How does a small protein hold on to a surface that is greasy in one place and bristling with positive charge in the next? The target is a DNA-binding HTH domain-containing protein from a Bacteroidales bacterium. The site studied here combines a long helix with both oily and charged side chains, a lysine-rich strand, and a patch with a tyrosine and a leucine. A binder has to bury its oily side chains against the first kind of surface and answer the charges on the second.

Everything reported here, from the contacts to any rise, fall or standstill in binding, is a computational estimate, not a measurement.

The target sequence: MKITLTNEQVNSLVETEVAKRVGDYQESYRRELEKLQAQLNEMQATVSALMGAEIKVVKKKKTTNEEFVAMFENGMTNAQIAKETGYNPSYISLKRKNLFKKD

The starting binder, an 82-residue minibinder: DREITVYYFEADDGNLALIIEFGEDMVFEIVVTKKSSGSERRRRRRLRLIYRAILIIVEAAAEGSDEVDRRALAEAKEILAQ

The two are predicted to dock like this:
């Protein structure tokens, strides 16, 4: 039996497989994030009990290096970027040094 | 396996801040506040132990194995008991 597909049929099959793999990847990633958060919460109780310290864990969407560079090029201060992103100003300062240090 | 990048920051007030880039889309910001007073040397030692414990858990989570995760949590608790 000989099977021949048009270019349009091949493109459709590829698009369907890509969408499925992206969905599977995103679900696996979400599950891993949930497990990591749960373990950090469990460790929070241990740290409080043994060390007299408090851990606060905040999950945030990653700001890409390109997004940081755009904010730096717009003249935003570290304080302004911290307000927009919620990140620690020291992290923003490190990104500024690393991404603008080279030319 | 997920790609991990960790940044460590020590603020002037002595709090520890960690930023963990986990994979492509998410960041965990972890702030450790030590409420009790004590010698600065002891405080720094305790913060370093907390940092090590957090790294063990995060590195295990990047591998994505339940067995490795469980072992890592036990190891982290053992380190904190020092």
């Amino acid at each position: 039996m000989k099977i021949t597909l048009t270019n349009e049929q091949v493109n459709s099959l590829v698009e369907t497989e890509v969408a499925k793999r992206v969905g599977d990847y995103q679900e696996s990633y979400r599950r891993e994030l949930e497990k990591l958060q749960a373990q950090l919460n469990e460790m929070q109780a241990t740290v409080s009990a043994l060390m007299g310290a408090e851990i606060k864990v905040v999950k945030k969407k990653k700001t890409t290096n390109e997004e940081f560079v755009a904010m730096f090029e717009n003249g935003m201060t570290n304080a302004q970027i911290a307000k927009e992103t919620g990140y620690n100003p020291s992290y923003i300062s490190l990104k500024r040094k690393n991404l603008f240090k080279k030319d | 396996d997920r790609e991990i990048t960790v940044y460590y920051f020590e603020a002037d007030d002595g709090n520890l801040a960690l930023i963990i880039e986990f994979g492509e889309d998410m960041v965990f910001e972890i702030v450790v506040t030590k409420k009790s007073s004590g010698s600065e040397r002891r405080r720094r030692r305790r913060l370093r132990l907390i940092y090590r414990a957090i790294l063990i858990i995060v590195e295990a989570a990047a591998e994505g194995s339940d067995e490795v995760d469980r072992r890592a949590l036990a190891e982290a608790k053992e380190i904190l008991a020092q």

In the starting model, the binder's strand 3 pairs with the target strand around K56, V58 and K60. Its F22 and F28 rest on the target helix near L33 and L36, while Y7 and F9 meet Y91 and L94. Helix 1 covers M43, V47 and M51. In each round, mutations are made to the best design so far.

### Round 1: strand 1, a turn and strand 3

The mutations are T5S, D25E, M26V and K34V. T5 has no steady target contact. D25, in a loop, touches Y29 and pairs with K62 through its backbone. M26 lies against Y29, L33, K60 and K61, and K34 hydrogen-bonds to the backbone of M51. Does predicted binding shift with this variant?

It shifts upward, and all four mutations are carried forward. E25 keeps D25's contacts, V26 now touches L33 and K59, and V34 only grazes G52 and A53. The binder's R46 picks up a hydrogen bond to M51's backbone, which may make up for the one K34 gave. The four changes can't be credited separately.

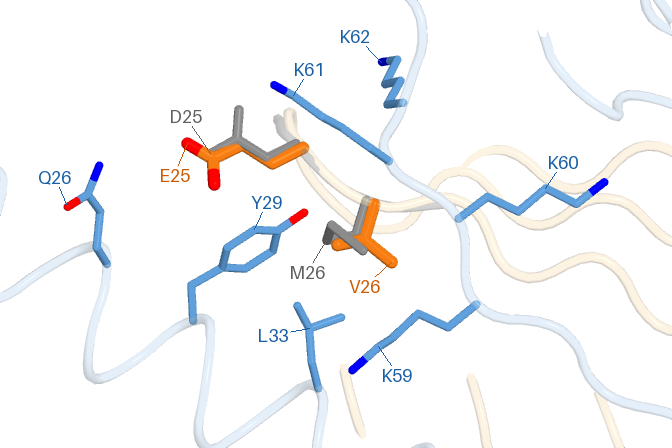
M26V and D25E near the target's Y29, L33, K59 and K62, with old side chains in gray, new ones in orange and target residues in blue. In every panel, a dashed line is a polar contact in that particular model; the text follows the consensus of the predictions, so the two can differ.

### Round 2: the middle of helix 1

I50F changes a helix 1 residue that sits against V47, M51 and I55. What's the verdict?

Unfavourable: binding is predicted to weaken, so I50 stays. F50 still meets V47 and I55 but loses M51, and the binder's L49 and L80 lose M51 too. Phenylalanine is as oily as isoleucine but bulkier, so the likely problem is fit.

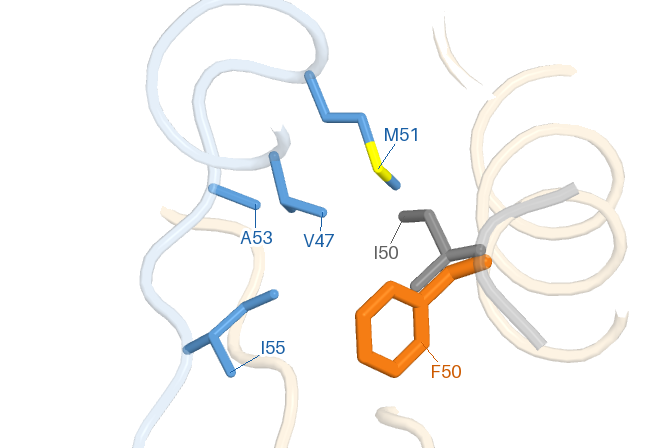
I50F beside the target's V47, M51 and I55.

### Round 3: helix 2 beside a glutamine

D69S is on helix 2, where D69 lies against Q39 and hydrogen-bonds to it through its backbone. How would the mutation change the interaction with the target?

The model expects it to strengthen, and S69 joins the best design so far. The backbone hydrogen bond survives, and the binder's L73 now reaches Q39, though F28 lets go of Q37. Serine is smaller and uncharged, so it may be easier to accommodate next to a neutral glutamine.

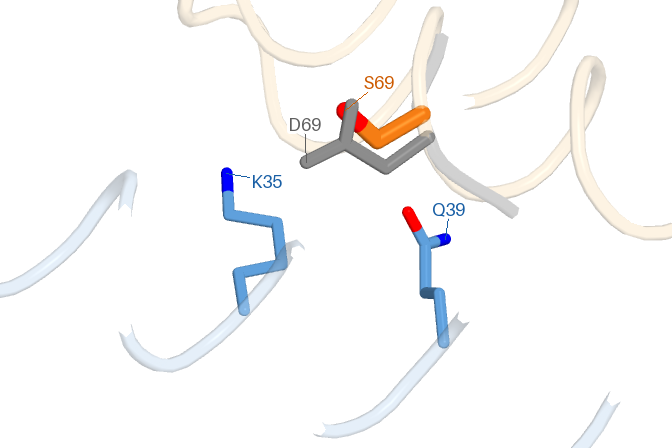
D69S near the target's K35 and Q39.

### Round 4: trimming three side chains

Y7F, V34A and V58A come together. Y7, on strand 1, rests on Y91 and L94. V34, on strand 3, brushes G52 and A53, and V58, on helix 1, brushes L36. Does this variant bind more tightly or more loosely than the best design so far?

Much more loosely, by prediction, and none of the three is kept. Yet all three new residues touch the same target residues as before. Elsewhere, E21 loses K62 and L73 loses Q39. Those contacts don't obviously account for so large a drop.

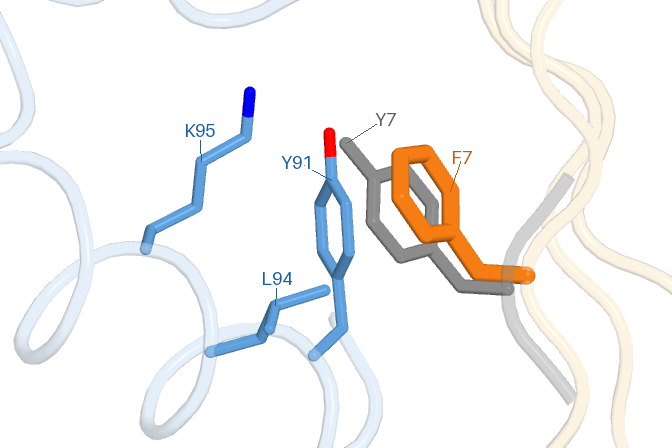
Y7F against the target's Y91 and L94.

### Round 5: one carbon shorter in a loop

E24D shortens an acidic loop residue that lightly touches Y25, Y29 and K62. Would predicted binding shift?

Not noticeably, and E24 stays for now. D24 gains a hydrogen bond to Y25, but the negative charge is the same, which may be why so little changes.

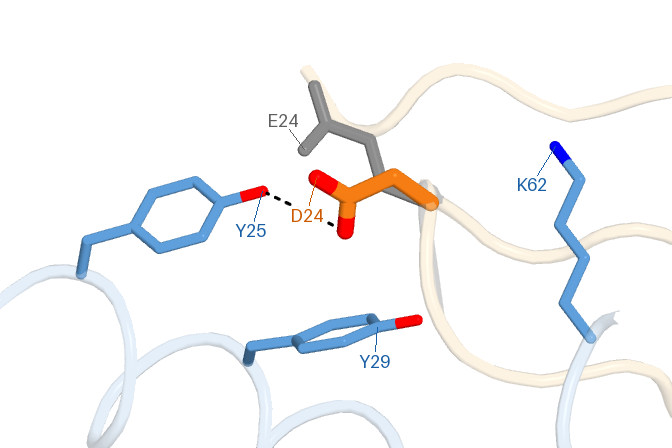
E24D near the target's Y25, Y29 and K62.

### Round 6: a new charge on strand 3

Here V26R, R46F, I50L and R70Q are combined. V26 touches Y29, L33 and K59. R46, on helix 1, hydrogen-bonds to M51's backbone. I50 covers V47, M51 and I55, and R70, on helix 2, skims Q39. What's the verdict?

Strongly unfavourable: binding is predicted to be far weaker, and the best design so far stands. The model can no longer place this binder reliably, so there are no new contacts to read. V26R does set a positive charge in a lysine-rich area, a plausible source of repulsion, but the mutations aren't separated.

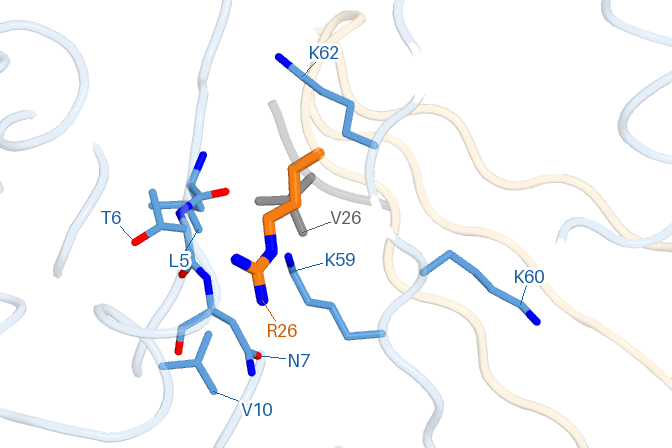
V26R, drawn with the target's L5, V10, K59, K60 and K62.

### Round 7: reversing a charge

E29R, I54T and S65N are the mutations. E29, on strand 3, forms a salt bridge with K60 and pairs with V58 through its backbone. I54, on helix 1, covers M43, and S65, in a loop, sits near K35. How would they change the interaction?

They are predicted to weaken it severely, and none is carried forward. The modelled binding arrangement is lost. Arginine would face K60 with a like charge, and threonine is less oily than isoleucine beside M43; either could contribute.

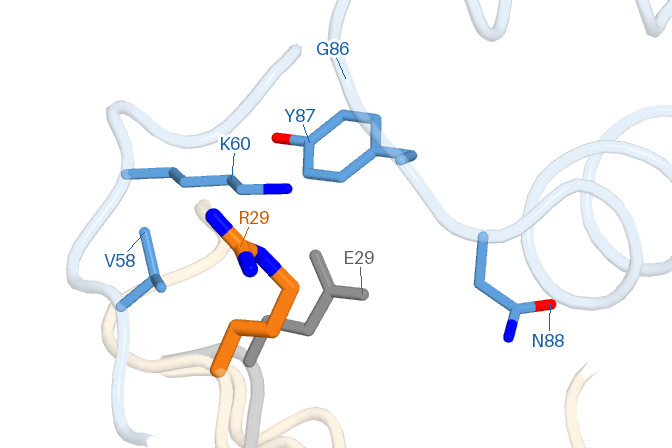
E29R near the target's V58, K60 and N88, with the variant laid onto the earlier design's pose.

### Round 8: bigger rings, one charge fewer

F28W, S36A, D66N and L73F are made together. F28, on strand 3, lies against L33, L36 and K59. S36, in a loop, is near G52. On helix 2, D66 has a salt bridge with K35 and L73 touches Q39 and E42. Is this binder tighter or looser than the best design so far?

Far looser, according to the prediction, so all four are dropped. W28 and F73 actually touch more of the target. But N66 has only a hydrogen bond to K35, and the binder's R2 loses several contacts, including its hydrogen bond to S28. Losing the D66 charge may hurt, though the round can't prove it.

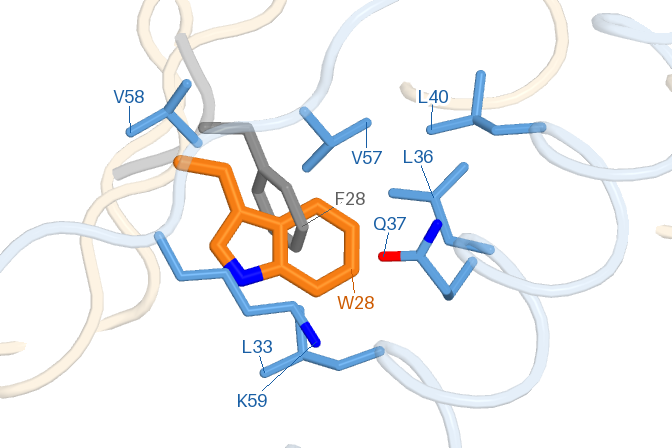
F28W against the target's L33, L36, Q37, V57 and K59.

### Round 9: an aromatic in place of an acid

E29Y is made alone, at the position that bridges to K60. Which way does predicted binding move?

Sharply downward, and E29 stays. Y29 keeps the backbone pairing with V58 and lies against V58, K60 and Y87, so it has plenty to touch. What it lacks is the negative charge to answer K60, the likeliest reason for the fall.

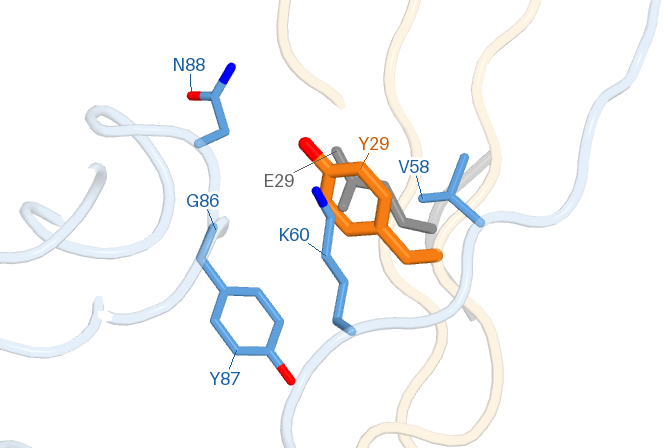
E29Y among the target's V58, K60 and Y87.

### Round 10: a little more bulk

A17L, E24D and V32I are combined. A17, on strand 2, only grazes N88. E24 lightly touches Y25, Y29 and K62, and V32, on strand 3, skims E54 and I55. What's the verdict?

Favourable: binding is predicted to improve, and all three are carried forward. L17 now rests on N88, while D24 and I32 still make only light contact. F9 also reaches L94, and I54 reaches I55. E24D was about neutral alone, so the larger oily side chains at 17 and 32 seem likelier contributors, individually or together.

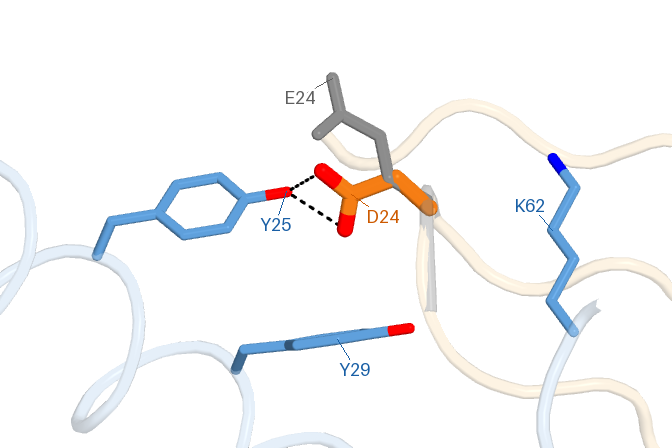
E24D near the target's Y25, Y29 and K62.

### Round 11: tyrosines for charges

The mutations are R2Y, L17Q, A62Y and D66Y. R2, in a loop, hydrogen-bonds to Y25 and S28 and forms a salt bridge with E32. L17 covers N88, A62 has no steady contact, and D66 pairs with K35. How would the interaction change?

The prediction is a large weakening, and the best design so far is unchanged. Y2 still lies against Y25, Y29 and E32, Y66 against K35, and Q17 hydrogen-bonds to N88. But two salt bridges are gone, which tyrosine can't replace.

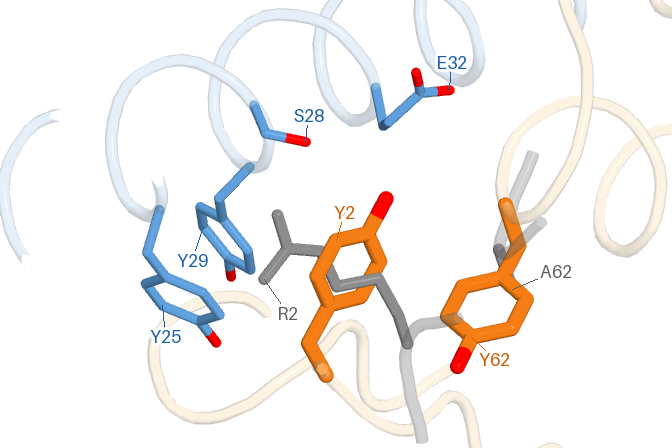
R2Y and A62Y, with the target's Y25, S28, Y29 and E32.

### Round 12: reshaping the sheet

L17H, F22I, V27M and T33N arrive together. L17 touches N88. F22, on strand 2, covers Y29, L33 and L36. V27, on strand 3, touches K62 and Y87, and T33 pairs with E54 through its backbone. Does the variant bind more tightly or more loosely?

Much more loosely, the model suggests, and nothing is kept. I22 holds on to L33 but no longer covers Y29 or L36, consistent with its smaller, non-aromatic side chain. H17 barely reaches N88, M27 shifts towards K60 and Y91, and N33 keeps its pairing.

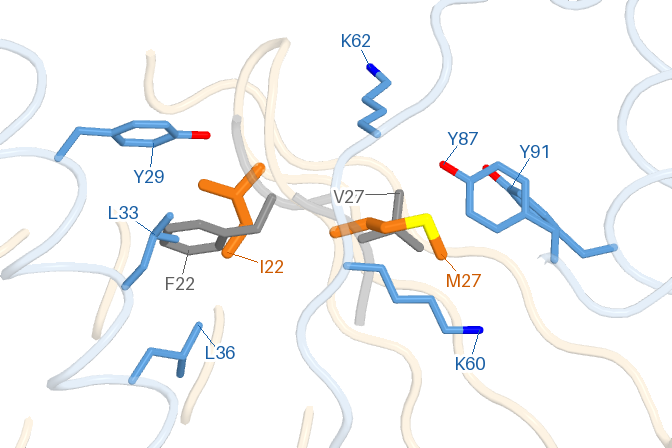
V27M and F22I near the target's Y29, L33, L36, K60 and Y87.

### Round 13: away from the contact surface

I4V, R42E and E78R fall on strand 1, helix 1 and helix 2. None of the three has a steady target contact. Does predicted binding shift?

It holds about level, and the mutations are not carried forward. The new residues don't touch the target either, which probably explains the small effect, even with two charges reversed. I54 loses its contact with M43.

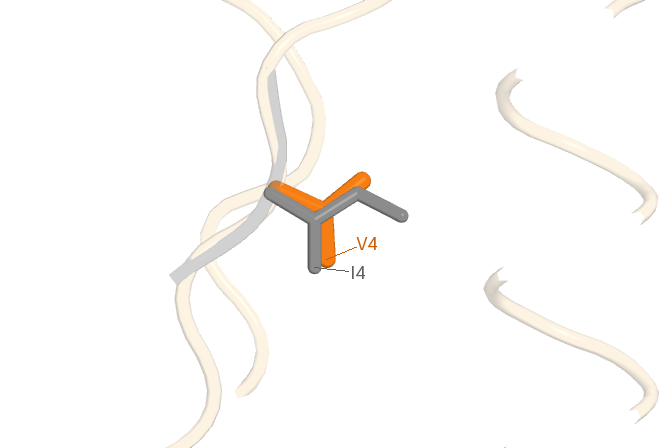
I4V, with no target residue close enough to be drawn.

### Round 14: a ring, a hydroxyl and a filled glycine

I30Y, L49T and G64Y are tried. I30, on strand 3, rests on V57. L49, on helix 1, covers M51, and G64, in a loop, grazes E32. What's the verdict?

Very unfavourable, with far weaker binding predicted, so all three are set aside. The model finds no dependable placement. Tyrosine is much larger than isoleucine and threonine less oily than leucine, so lost fit and lost greasy contact are both possible.

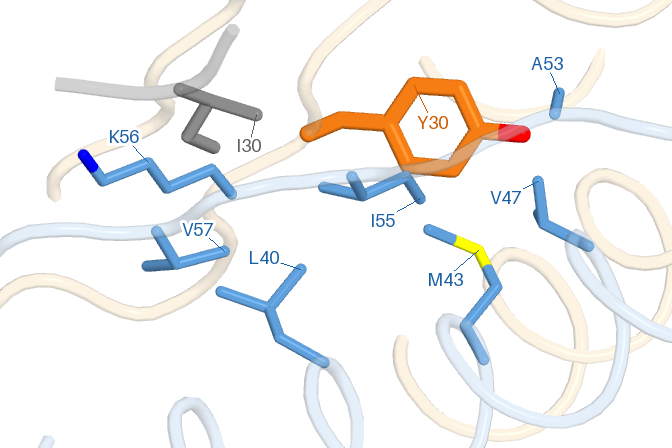
I30Y near the target's L40, I55 and V57, with the variant laid onto the earlier design's pose.

### Round 15: an acid becomes oily

F9Y, D24G and E29L are combined. F9, on strand 1, covers S90, Y91 and L94. D24 brushes Y25, Y29 and K62. E29 bridges to K60 and also hydrogen-bonds to N88's backbone. How would this change the interaction?

It is expected to weaken it greatly, and the best design so far remains. No trustworthy arrangement emerges. Leucine can't answer K60's charge, which fits the earlier falls at position 29, but the other two changes may matter too.

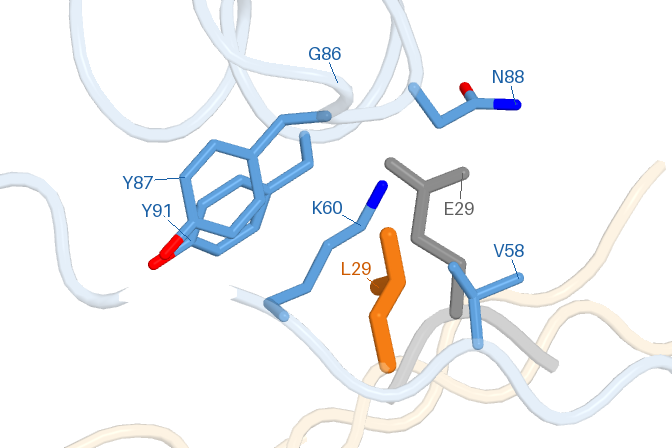
E29L near the target's V58, K60, Y87 and N88.

### Round 16: a flipped charge at the sheet's end

Y7H, I30L and K35E are the mutations. Y7 rests on Y91 and L94, and I30 on V57. K35, in a loop, forms a salt bridge with E54 and pairs with G52 through its backbone. Is the result tighter or looser?

Far looser, by prediction, and none is retained. The modelled interface falls apart. K35E would put two negative charges together at E54, a likely contributor, though not one this round isolates.

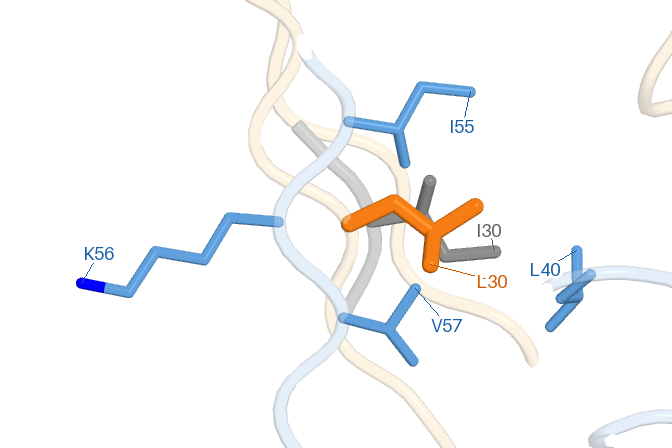
I30L near the target's L40, I55 and V57.

### Round 17: two isoleucines and a longer acid

D24E, R46I and L73I are made together. D24 lightly touches Y25, Y29 and K62. R46 lies on M51 and hydrogen-bonds to its backbone, and L73 touches Q39. Would predicted binding move?

Hardly at all, so the best design so far stays as it is. E24 gains a backbone hydrogen bond to Y29, I46 keeps touching M51 without the hydrogen bond, and I73 meets E42 instead of Q39. Similar size or oiliness may soften the swaps.

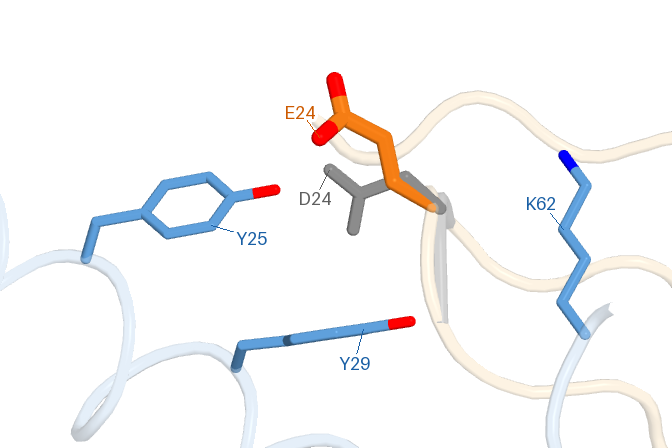
D24E near the target's Y25, Y29 and K62.

### Round 18: an acid beside a methionine

F9L, L49E and G64A come together. F9 covers S90, Y91 and L94, L49 lies on M51, and G64 grazes E32. What's the verdict?

Unfavourable, with weaker binding predicted, and the three are left out. L9 touches the same residues as F9, but E49 hardly meets M51, and I54 loses M43 and I55. A charged side chain suits oily M51 poorly, a likely part of the reason.

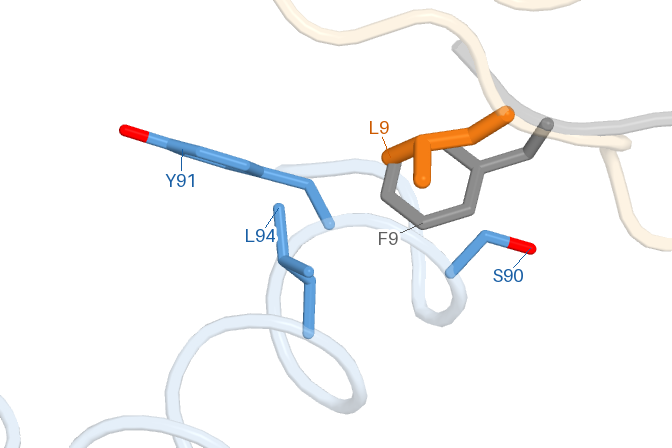
F9L against the target's S90, Y91 and L94.

### Round 19: the lysine-facing strands

I19V, E21W, V27L and A62L are combined. On strand 2, I19 touches Y91, and E21 forms salt bridges with K62 and K95 and hydrogen-bonds to Y91. V27 covers K62 and Y87, and A62 has no steady contact. How would the interaction change?

It is predicted to weaken drastically, and none of these is kept. The model has no reliable pose to offer. E21W removes the negative charge facing two lysines, which may well matter, but three other changes come with it.

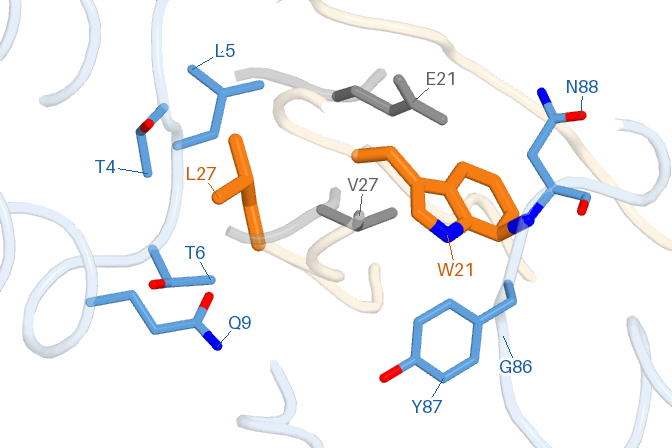
V27L and E21W, drawn with the target's L5, Q9, Y87 and N88.

### The best design and what this target wants

The best design overall is the one from round 10, predicted to bind far more tightly than the start: DREISVYYFEADDGNLLLIIEFGDEVVFEIVITVKSSGSERRRRRRLRLIYRAILIIVEAAAEGSDEVSRRALAEAKEILAQ

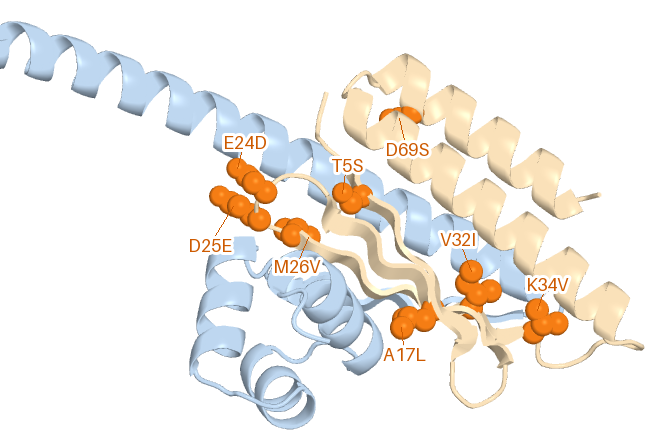
The whole complex, with the target in pale blue, the binder in pale orange and the side chains that differ from the start as orange spheres.

The predictions favor matching each part of the surface in kind. Facing the target's lysines, they favor acids: E29 at K60 is the clearest case, since E29Y fails alone, while E21 at K62 and K95 and D66 at K35 are supported only by grouped mutations. R2 at E32 and K35 at E54 look like the mirror image, with the same caveat.

The greasy stretches call for oily side chains that fit. I50 is best left as isoleucine, since phenylalanine alone weakens predicted binding. F9, F22, F28, I30 and L49 all sit in groups that lose when changed, so keeping them is the cautious choice. Leucine at 17 and isoleucine at 32 came with a gain, as did valine at 26 and 34, though never alone. Serine at 69 helped by itself.

Position 24 accepts either acid. What to avoid, on this evidence, is an uncharged residue in place of E29, probably a positive charge near the lysines, and bulk added to a contact that already fits.